Student: How does a binder grip a surface where greasy leucines and a proline lie among charged side chains and exposed backbone? That is the problem at this site on 7,8-dihydroneopterin aldolase from Alphaproteobacteria. Our binder is a nanobody, numbered sequentially rather than by an antibody scheme.

Target: MAITRIFIRNLELLARIGIHGHEQGMPQPVRINVDLEAEASPRQDSVEEVVDYETIANGIRDIIADGHINLAETLAERIAAKCLADARVSKARIRVEKLHALQGAEAAGVEIERP

Starting binder: QVQLVESGGGSVQAGGSLRLSCAASGNTDSIILVGWFRQAPGKEREGVAALDTLFGNPYYADSVKGRFTVSLDNAKNTVYLQMNSLKPEDTALYYCAATLNLGPGGILSAENYDYWGQGTQVTVSA

Here is the predicted structure of the unmutated complex.
């Protein structure tokens, strides 16, 4: 079975994320990268034949819209779970970067791979 | 000190389209989210769509996904709601709202928005 890689690069959003008191209710910019492996045998030029990165991006927006998330790891896990809910997806790598978390650094965050 | 003025409401047959506008003035540089809300007779006010002002990410209620599009014209400080494939159940008074902060509720929760327009009526006939 051939593998297709589907990706989203540098999706930037305002997220309520973090455990510190100053972070509660204060949205901050995050950057998300998604890398998926999926079955690669579309025989027709149809969006139903492929994993749709627009649907994935909207799923990420839905997660963030729902409320505050304490840990970057939790956000990454929820994104991975949403991607893997599509049976065609065999692997998801999710990177969540907090862009203002560390003075002097471009970003700090987590990256997970599932399974 | 933010003022919001909606326009573009009106009457349309089911399946039609309308575009609402929300012109913002005052201290607009501090706005982080602009949202569209609606209230139909006998119903609670509900969130329809929102847009973050920094990255342009849109957010939609399930009832309007695929039919409505929110967008921003930075040069005019104006947020638009393009409403396509309108249904009679979309009939409502539509409000523009803005906030400088985001509380604990969802992005489409009315309690998170501090500034409100006066509303513009949208009527969709069968």
């Amino acid at each position: 079975m051939a593998i297709t890689r589907i990706f989203i690069r540098n999706l930037e959003l305002l997220a309520r994320i973090g455990i510190h008191g100053h972070e509660q209710g204060m949205p901050q910019p995050v950057r998300i990268n998604v890398d998926l492996e999926a079955e690669a045998s579309p025989r027709q030029d149809s969006v139903e034949e492929v994993v749709d990165y627009e649907t994935i991006a909207n799923g990420i927006r839905d997660i963030i819209a729902d409320g505050h998330i304490n840990l970057a790891e939790t956000l990454a896990e929820r994104i991975a779970a949403k991607c893997l809910a599509d049976a065609r997806v065999s692997k998801a790598r999710i990177r969540v970067e907090k862009l203002h978390a560390l003075q002097g650094a471009e970003a700090a965050g987590v990256e997970i791979e599932r399974p | 000190q933010v003022q919001l003025v909606e326009s573009g409401g009106g009457s349309v047959q089911a399946g039609g389209s309308l575009r609402l506008s929300c012109a913002a003035s005052g201290n607009t540089d501090s706005i982080i989210l602009v949202g569209w809300f609606r209230q139909a007779p006998g119903k609670e006010r509900e969130g329809v769509a929102a847009l973050d002002t920094l990255f342009g990410n849109p957010y939609y209620a399930d009832s309007v996904k695929g039919r409505f599009t929110v967008s921003l014209d930075n040069a005019k400080n104006t947020v638009y709601l393009q409403m396509n494939s309108l249904k009679p159940e979309d009939t409502a008074l539509y409000y523009c709202a803005a906030t400088l902060n985001l509380g604990p509720g969802g992005i489409l929760s009315a309690e998170n928005y501090d500034y409100w327009g006066q509303g513009t009526q949208v009527t969709v006939s069968a």

Tutor: Every structure and binding outcome here is computed, not measured. At the start, the binder's CDR2 loop lays Phe55 across the target's Glu12, Leu13, Leu14 and Pro29. Its CDR3 loop reaches target Arg16, Pro27 and Ala65, while framework Lys65 forms a salt bridge with target Asp62. This design is our first baseline.

Student: Is the binder change Asn57Asp predicted to be better, worse or a tie?

Tutor: Far worse. Asn57 hydrogen-bonds to the target's Glu12 backbone and Arg61, and rests against Leu13. The variant has no reliable pose. Aspartate might seem a good partner for arginine, but it lacks the amide's hydrogen-bond donor, which the backbone contact may need.

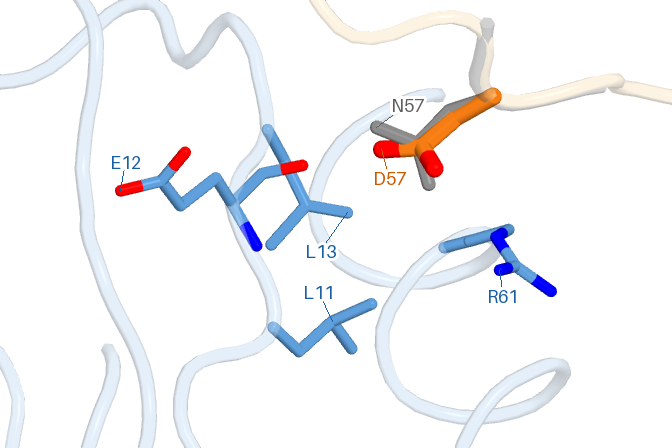
Asn57Asp is overlaid on the earlier pose near target Glu12, Leu13 and Arg61, with the old side chain gray, the new one orange and target residues blue. Dashes in these pictures mark polar contacts in a single prediction; the text counts only contacts that most of the models share.

Student: What does Ile32Phe + Asn57Gly do to predicted binding?

Tutor: It erodes it badly, and the placement becomes uncertain. Glycine has no side chain to make Asn57's bonds, and phenylalanine adds bulk where Ile32, in CDR1, meets target Pro27. Either could be responsible.

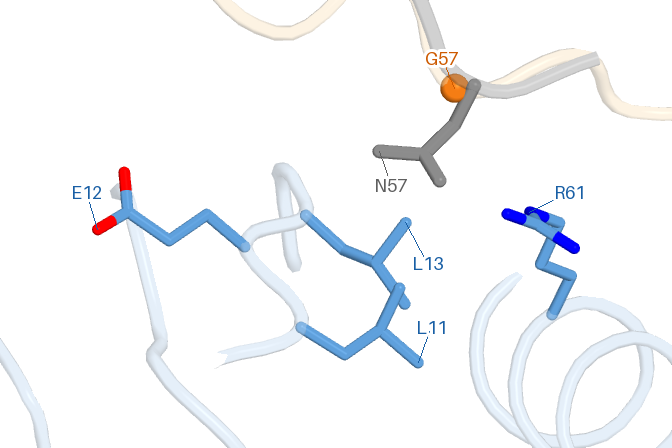
Asn57Gly is shown with target Leu11, Glu12, Leu13 and Arg61.

Student: Does Leu102Pro + Pro104Lys hold the target more firmly in the model?

Tutor: Yes, more firmly, so it becomes the baseline. In CDR3, Pro102 keeps the contact with target Pro27 but gives up Arg16. Pro104 only grazed the target, whereas Lys104 lies against Gln24 and His68, hydrogen-bonding to the former and pairing backbones with the latter. Lysine offers reach and a backbone NH that proline lacks, which may explain the gain, though the changes came together.

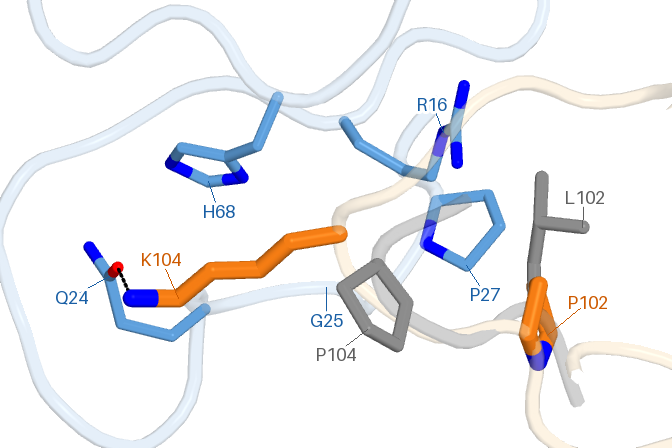
Leu102Pro and Pro104Lys are shown with target Arg16, Gln24, Gly25, Pro27 and His68.

Student: Does Asn57Lys + Pro58Val tend to improve or spoil predicted binding?

Tutor: It spoils it severely, leaving no dependable pose. Both original residues touch target Arg61. Lysine replaces a short, neutral amide with a long cation beside that arginine, and valine removes proline's constraint on the loop.

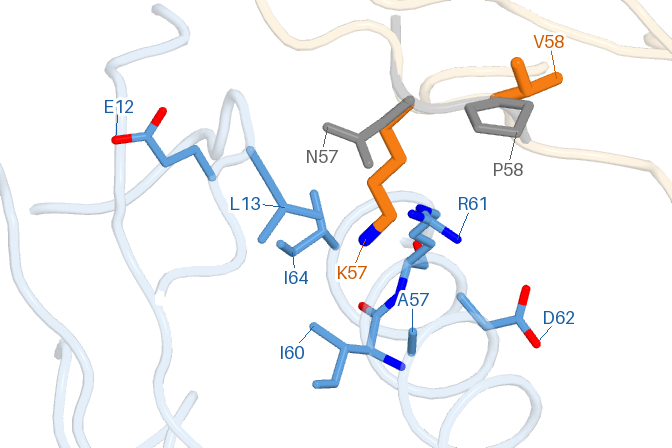
Asn57Lys and Pro58Val are overlaid on the earlier pose near target Glu12, Leu13 and Arg61.

Student: Should Pro58Glu count as a predicted gain of binding?

Tutor: No, it is a large loss. Pro58 sits against target Arg61, while glutamate hardly reaches it despite the opposite charge. The ring's shape or stiffness probably matters more here.

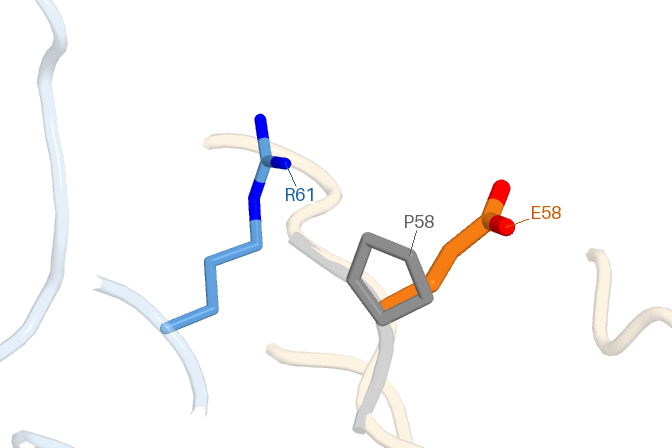
Pro58Glu is shown with target Arg61.

Student: Tighter or looser in the model after Gly106Gln?

Tutor: Tighter, and it joins the baseline. Gly106 only brushed the target around Asp66. Glutamine leans on Asp66 and hydrogen-bonds to it, and an amide donor suits a carboxylate. With no other change involved, the credit goes to this position.

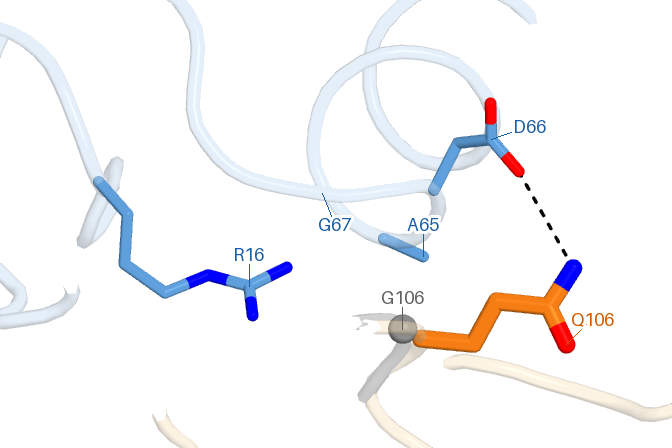
Gly106Gln is shown with target Arg16, Ala65, Asp66 and Gly67.

Student: How would you tag the prediction for Asn57Arg + Gln106Tyr?

Tutor: Much worse, with no trustworthy pose. It replaces the amides that bond to target Glu12, Arg61 and Asp66 with bulkier groups. Every replacement of Asn57 so far has accompanied a steep loss, so this says little about tyrosine itself.

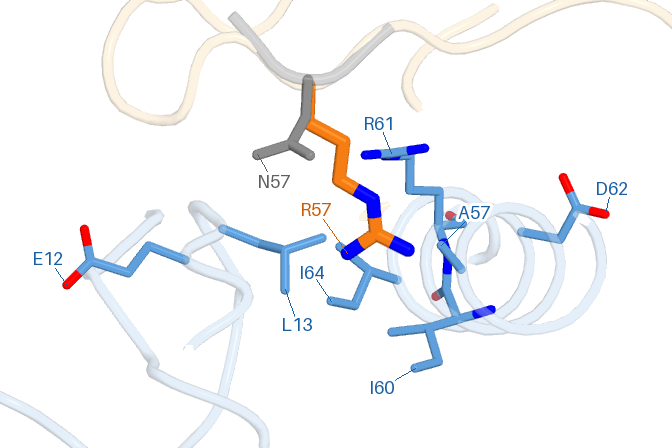
Asn57Arg is overlaid on the earlier pose near target Glu12, Leu13 and Arg61.

Student: How does Leu54Val + Ile107Leu change modelled binding?

Tutor: It boosts it, and both changes enter the baseline. Val54 still touches target Leu14. Leu107 keeps the packing and backbone hydrogen bond with target Ala65 and adds contact with Arg16. Branching farther from the backbone may let leucine reach the arginine's hydrocarbon stem, but neither change is tested alone.

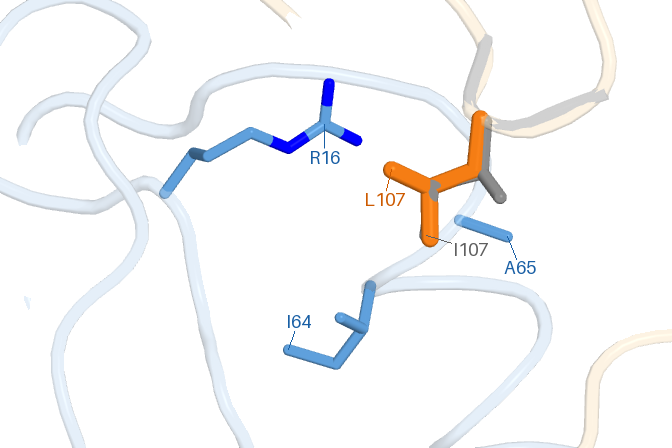
Ile107Leu is shown with target Arg16, Ile64 and Ala65.

Student: Is a firmer hold expected with Gly103Tyr + Lys104His?

Tutor: No, a weaker one. Gly103's backbone bonds to target Arg16 and Gly25, whereas tyrosine merely rests on Gly25. His104 loses lysine's hold on Gln24 and His68 and only skims Arg16. The binder's Asn101 also loses its contact with target Met26, suggesting that the loop shifts.

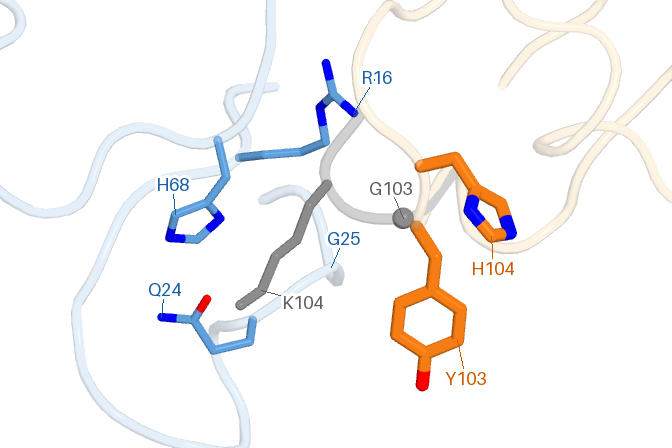
Gly103Tyr and Lys104His are shown with target Arg16, Gln24, Gly25 and His68.

Student: Would Phe55Leu + Asn101Val improve or spoil predicted binding?

Tutor: It spoils it greatly, and no convincing pose emerges. Leucine stays greasy but lacks the flat ring that spans target Glu12, Leu13, Leu14 and Pro29. Valine also alters the residue touching Met26, so the blame cannot be assigned.

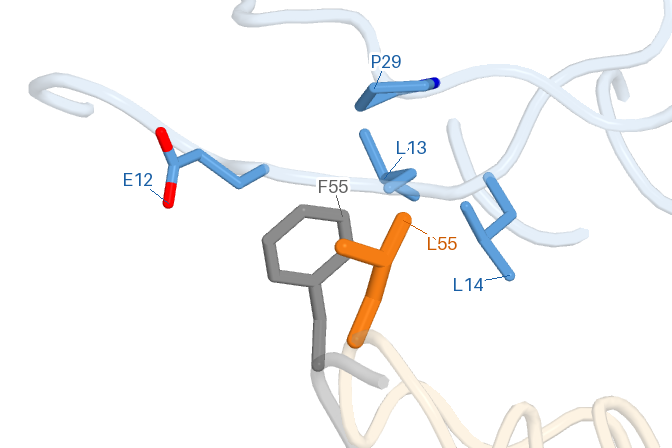
Phe55Leu is overlaid on the earlier pose with target Glu12, Leu13, Leu14 and Pro29.

Student: Is Gln106Gly + Leu107Ile a gain-of-binding variant in the model?

Tutor: No, it loses binding. Restoring these starting residues removes the hydrogen bond to target Asp66 and position 107's packing on Arg16, although the backbone bond to Ala65 survives. That fits the earlier gains.

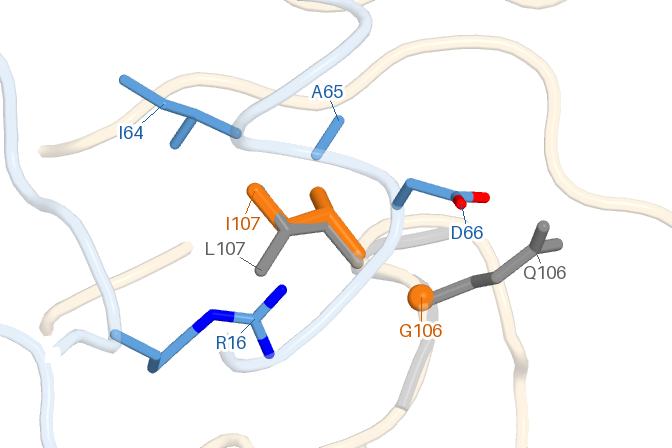
Gln106Gly and Leu107Ile are shown with target Arg16, Ile64, Ala65 and Asp66.

Student: Is binding predicted to be tighter or looser after Phe55Tyr + Gly103Ser?

Tutor: Far looser, with an uncertain pose. Tyrosine brings a hydroxyl to the largely greasy patch under Phe55. Serine may disturb the backbone shape that lets Gly103 bond to target Arg16 and Gly25. Both explanations are plausible.

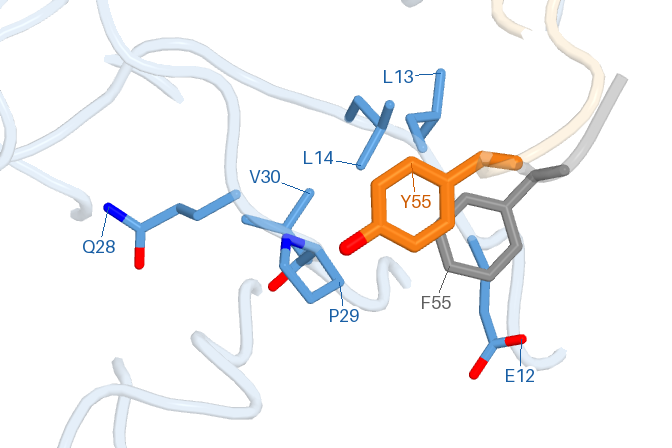
Phe55Tyr is overlaid on the earlier pose near target Glu12, Leu13, Leu14 and Pro29.

Student: Better, worse or a tie in the prediction for Asn112Ser?

Tutor: About a tie, so the baseline keeps Asn112. Although this position is in CDR3, neither residue makes lasting contact with the target.

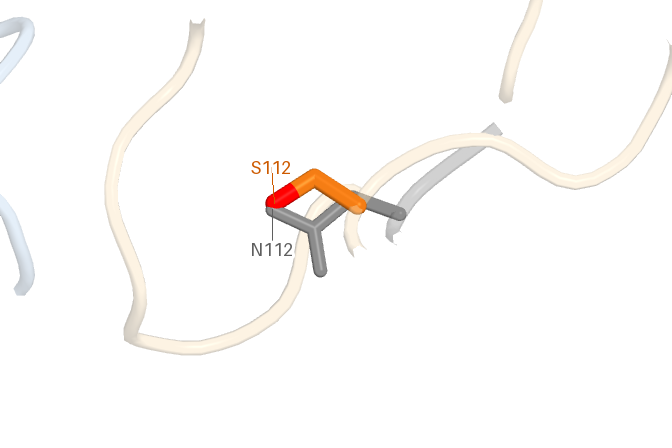
Asn112Ser is shown with no target residue close enough to draw.

Student: What does Pro58Arg + Gly105Arg do to expected binding?

Tutor: It erodes it. Arg58, like glutamate before it, scarcely meets target Arg61, so neither charge recovers proline's packing. Arg105 keeps glycine's backbone bond to target Arg16 but adds no contact, and the binder's Gln106 loses its bond to Asp66.

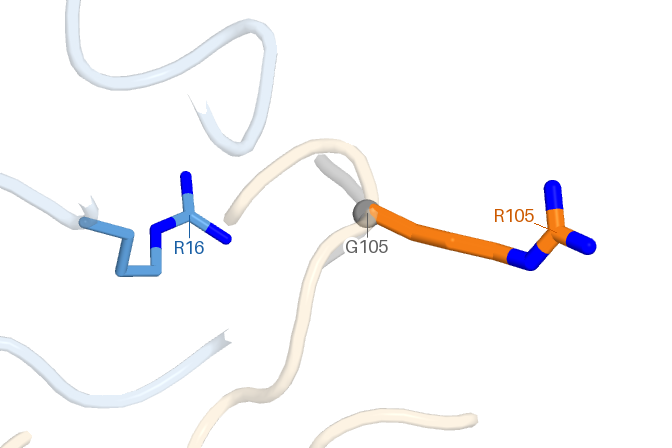
Gly105Arg is shown with target Arg16.

Student: Does Phe55Leu + Gly103Ser give a firmer modelled grip?

Tutor: No, a much weaker one, without a reliable pose. It removes both the ring over target Leu14 and the glycine that bonds to Arg16 and Gly25. Each change has appeared in another steep loss, but never alone.

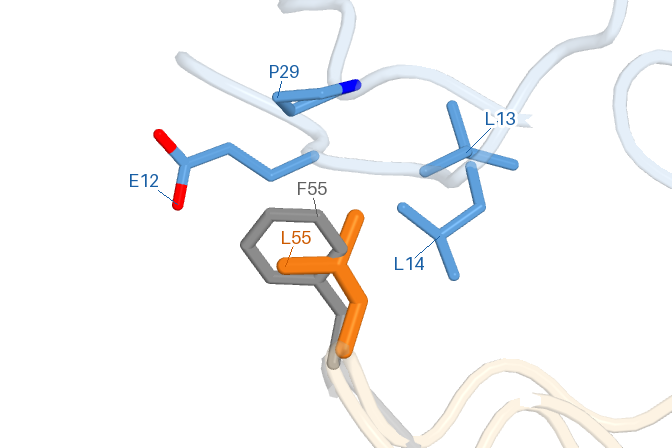
Phe55Leu is overlaid on the earlier pose beside target Glu12, Leu13, Leu14 and Pro29.

Student: Which design comes out best overall?

Tutor: The one carrying Leu54Val + Leu102Pro + Pro104Lys + Gly106Gln + Ile107Leu. It is predicted to bind far better than the start, and its interface is modelled with confidence.

Final binder: QVQLVESGGGSVQAGGSLRLSCAASGNTDSIILVGWFRQAPGKEREGVAALDTVFGNPYYADSVKGRFTVSLDNAKNTVYLQMNSLKPEDTALYYCAATLNPGKGQLLSAENYDYWGQGTQVTVSA

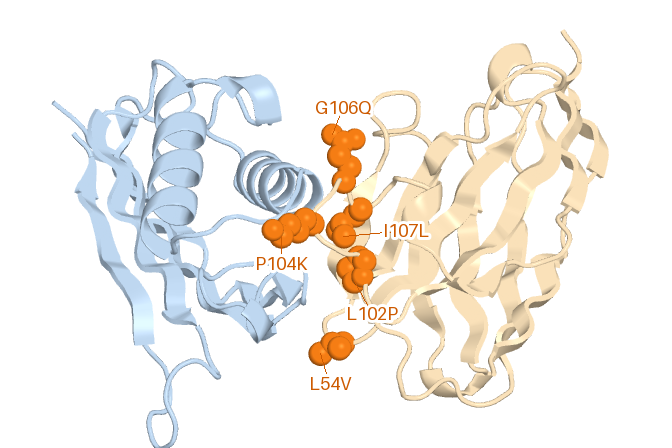
The whole final complex shows the target in pale blue and the binder in pale orange, with side chains that differ from the start as orange spheres.

Student: So what does this target want from a binder?

Tutor: In CDR2, the predictions favor keeping the small neutral amide of Asn57 between the target's Glu12 backbone and Arg61, with Pro58 against that arginine. They also favor Phe55's plain aromatic ring over Leu13, Leu14 and Pro29, though that evidence comes from paired changes.

In CDR3, they favor glycines at 103 and 105, whose backbones bond to target Arg16, and side chains that reach nearby partners: Lys104 to Gln24 and His68, Gln106 to Asp66, and Leu107 to Arg16 and Ala65. Of these, only Gln106 shows its benefit alone.

They argue against charges at 57 or 58 and against adding bulk at those glycines. Above all, avoid trading a well-fitted residue for a hoped-for salt bridge with target Arg61.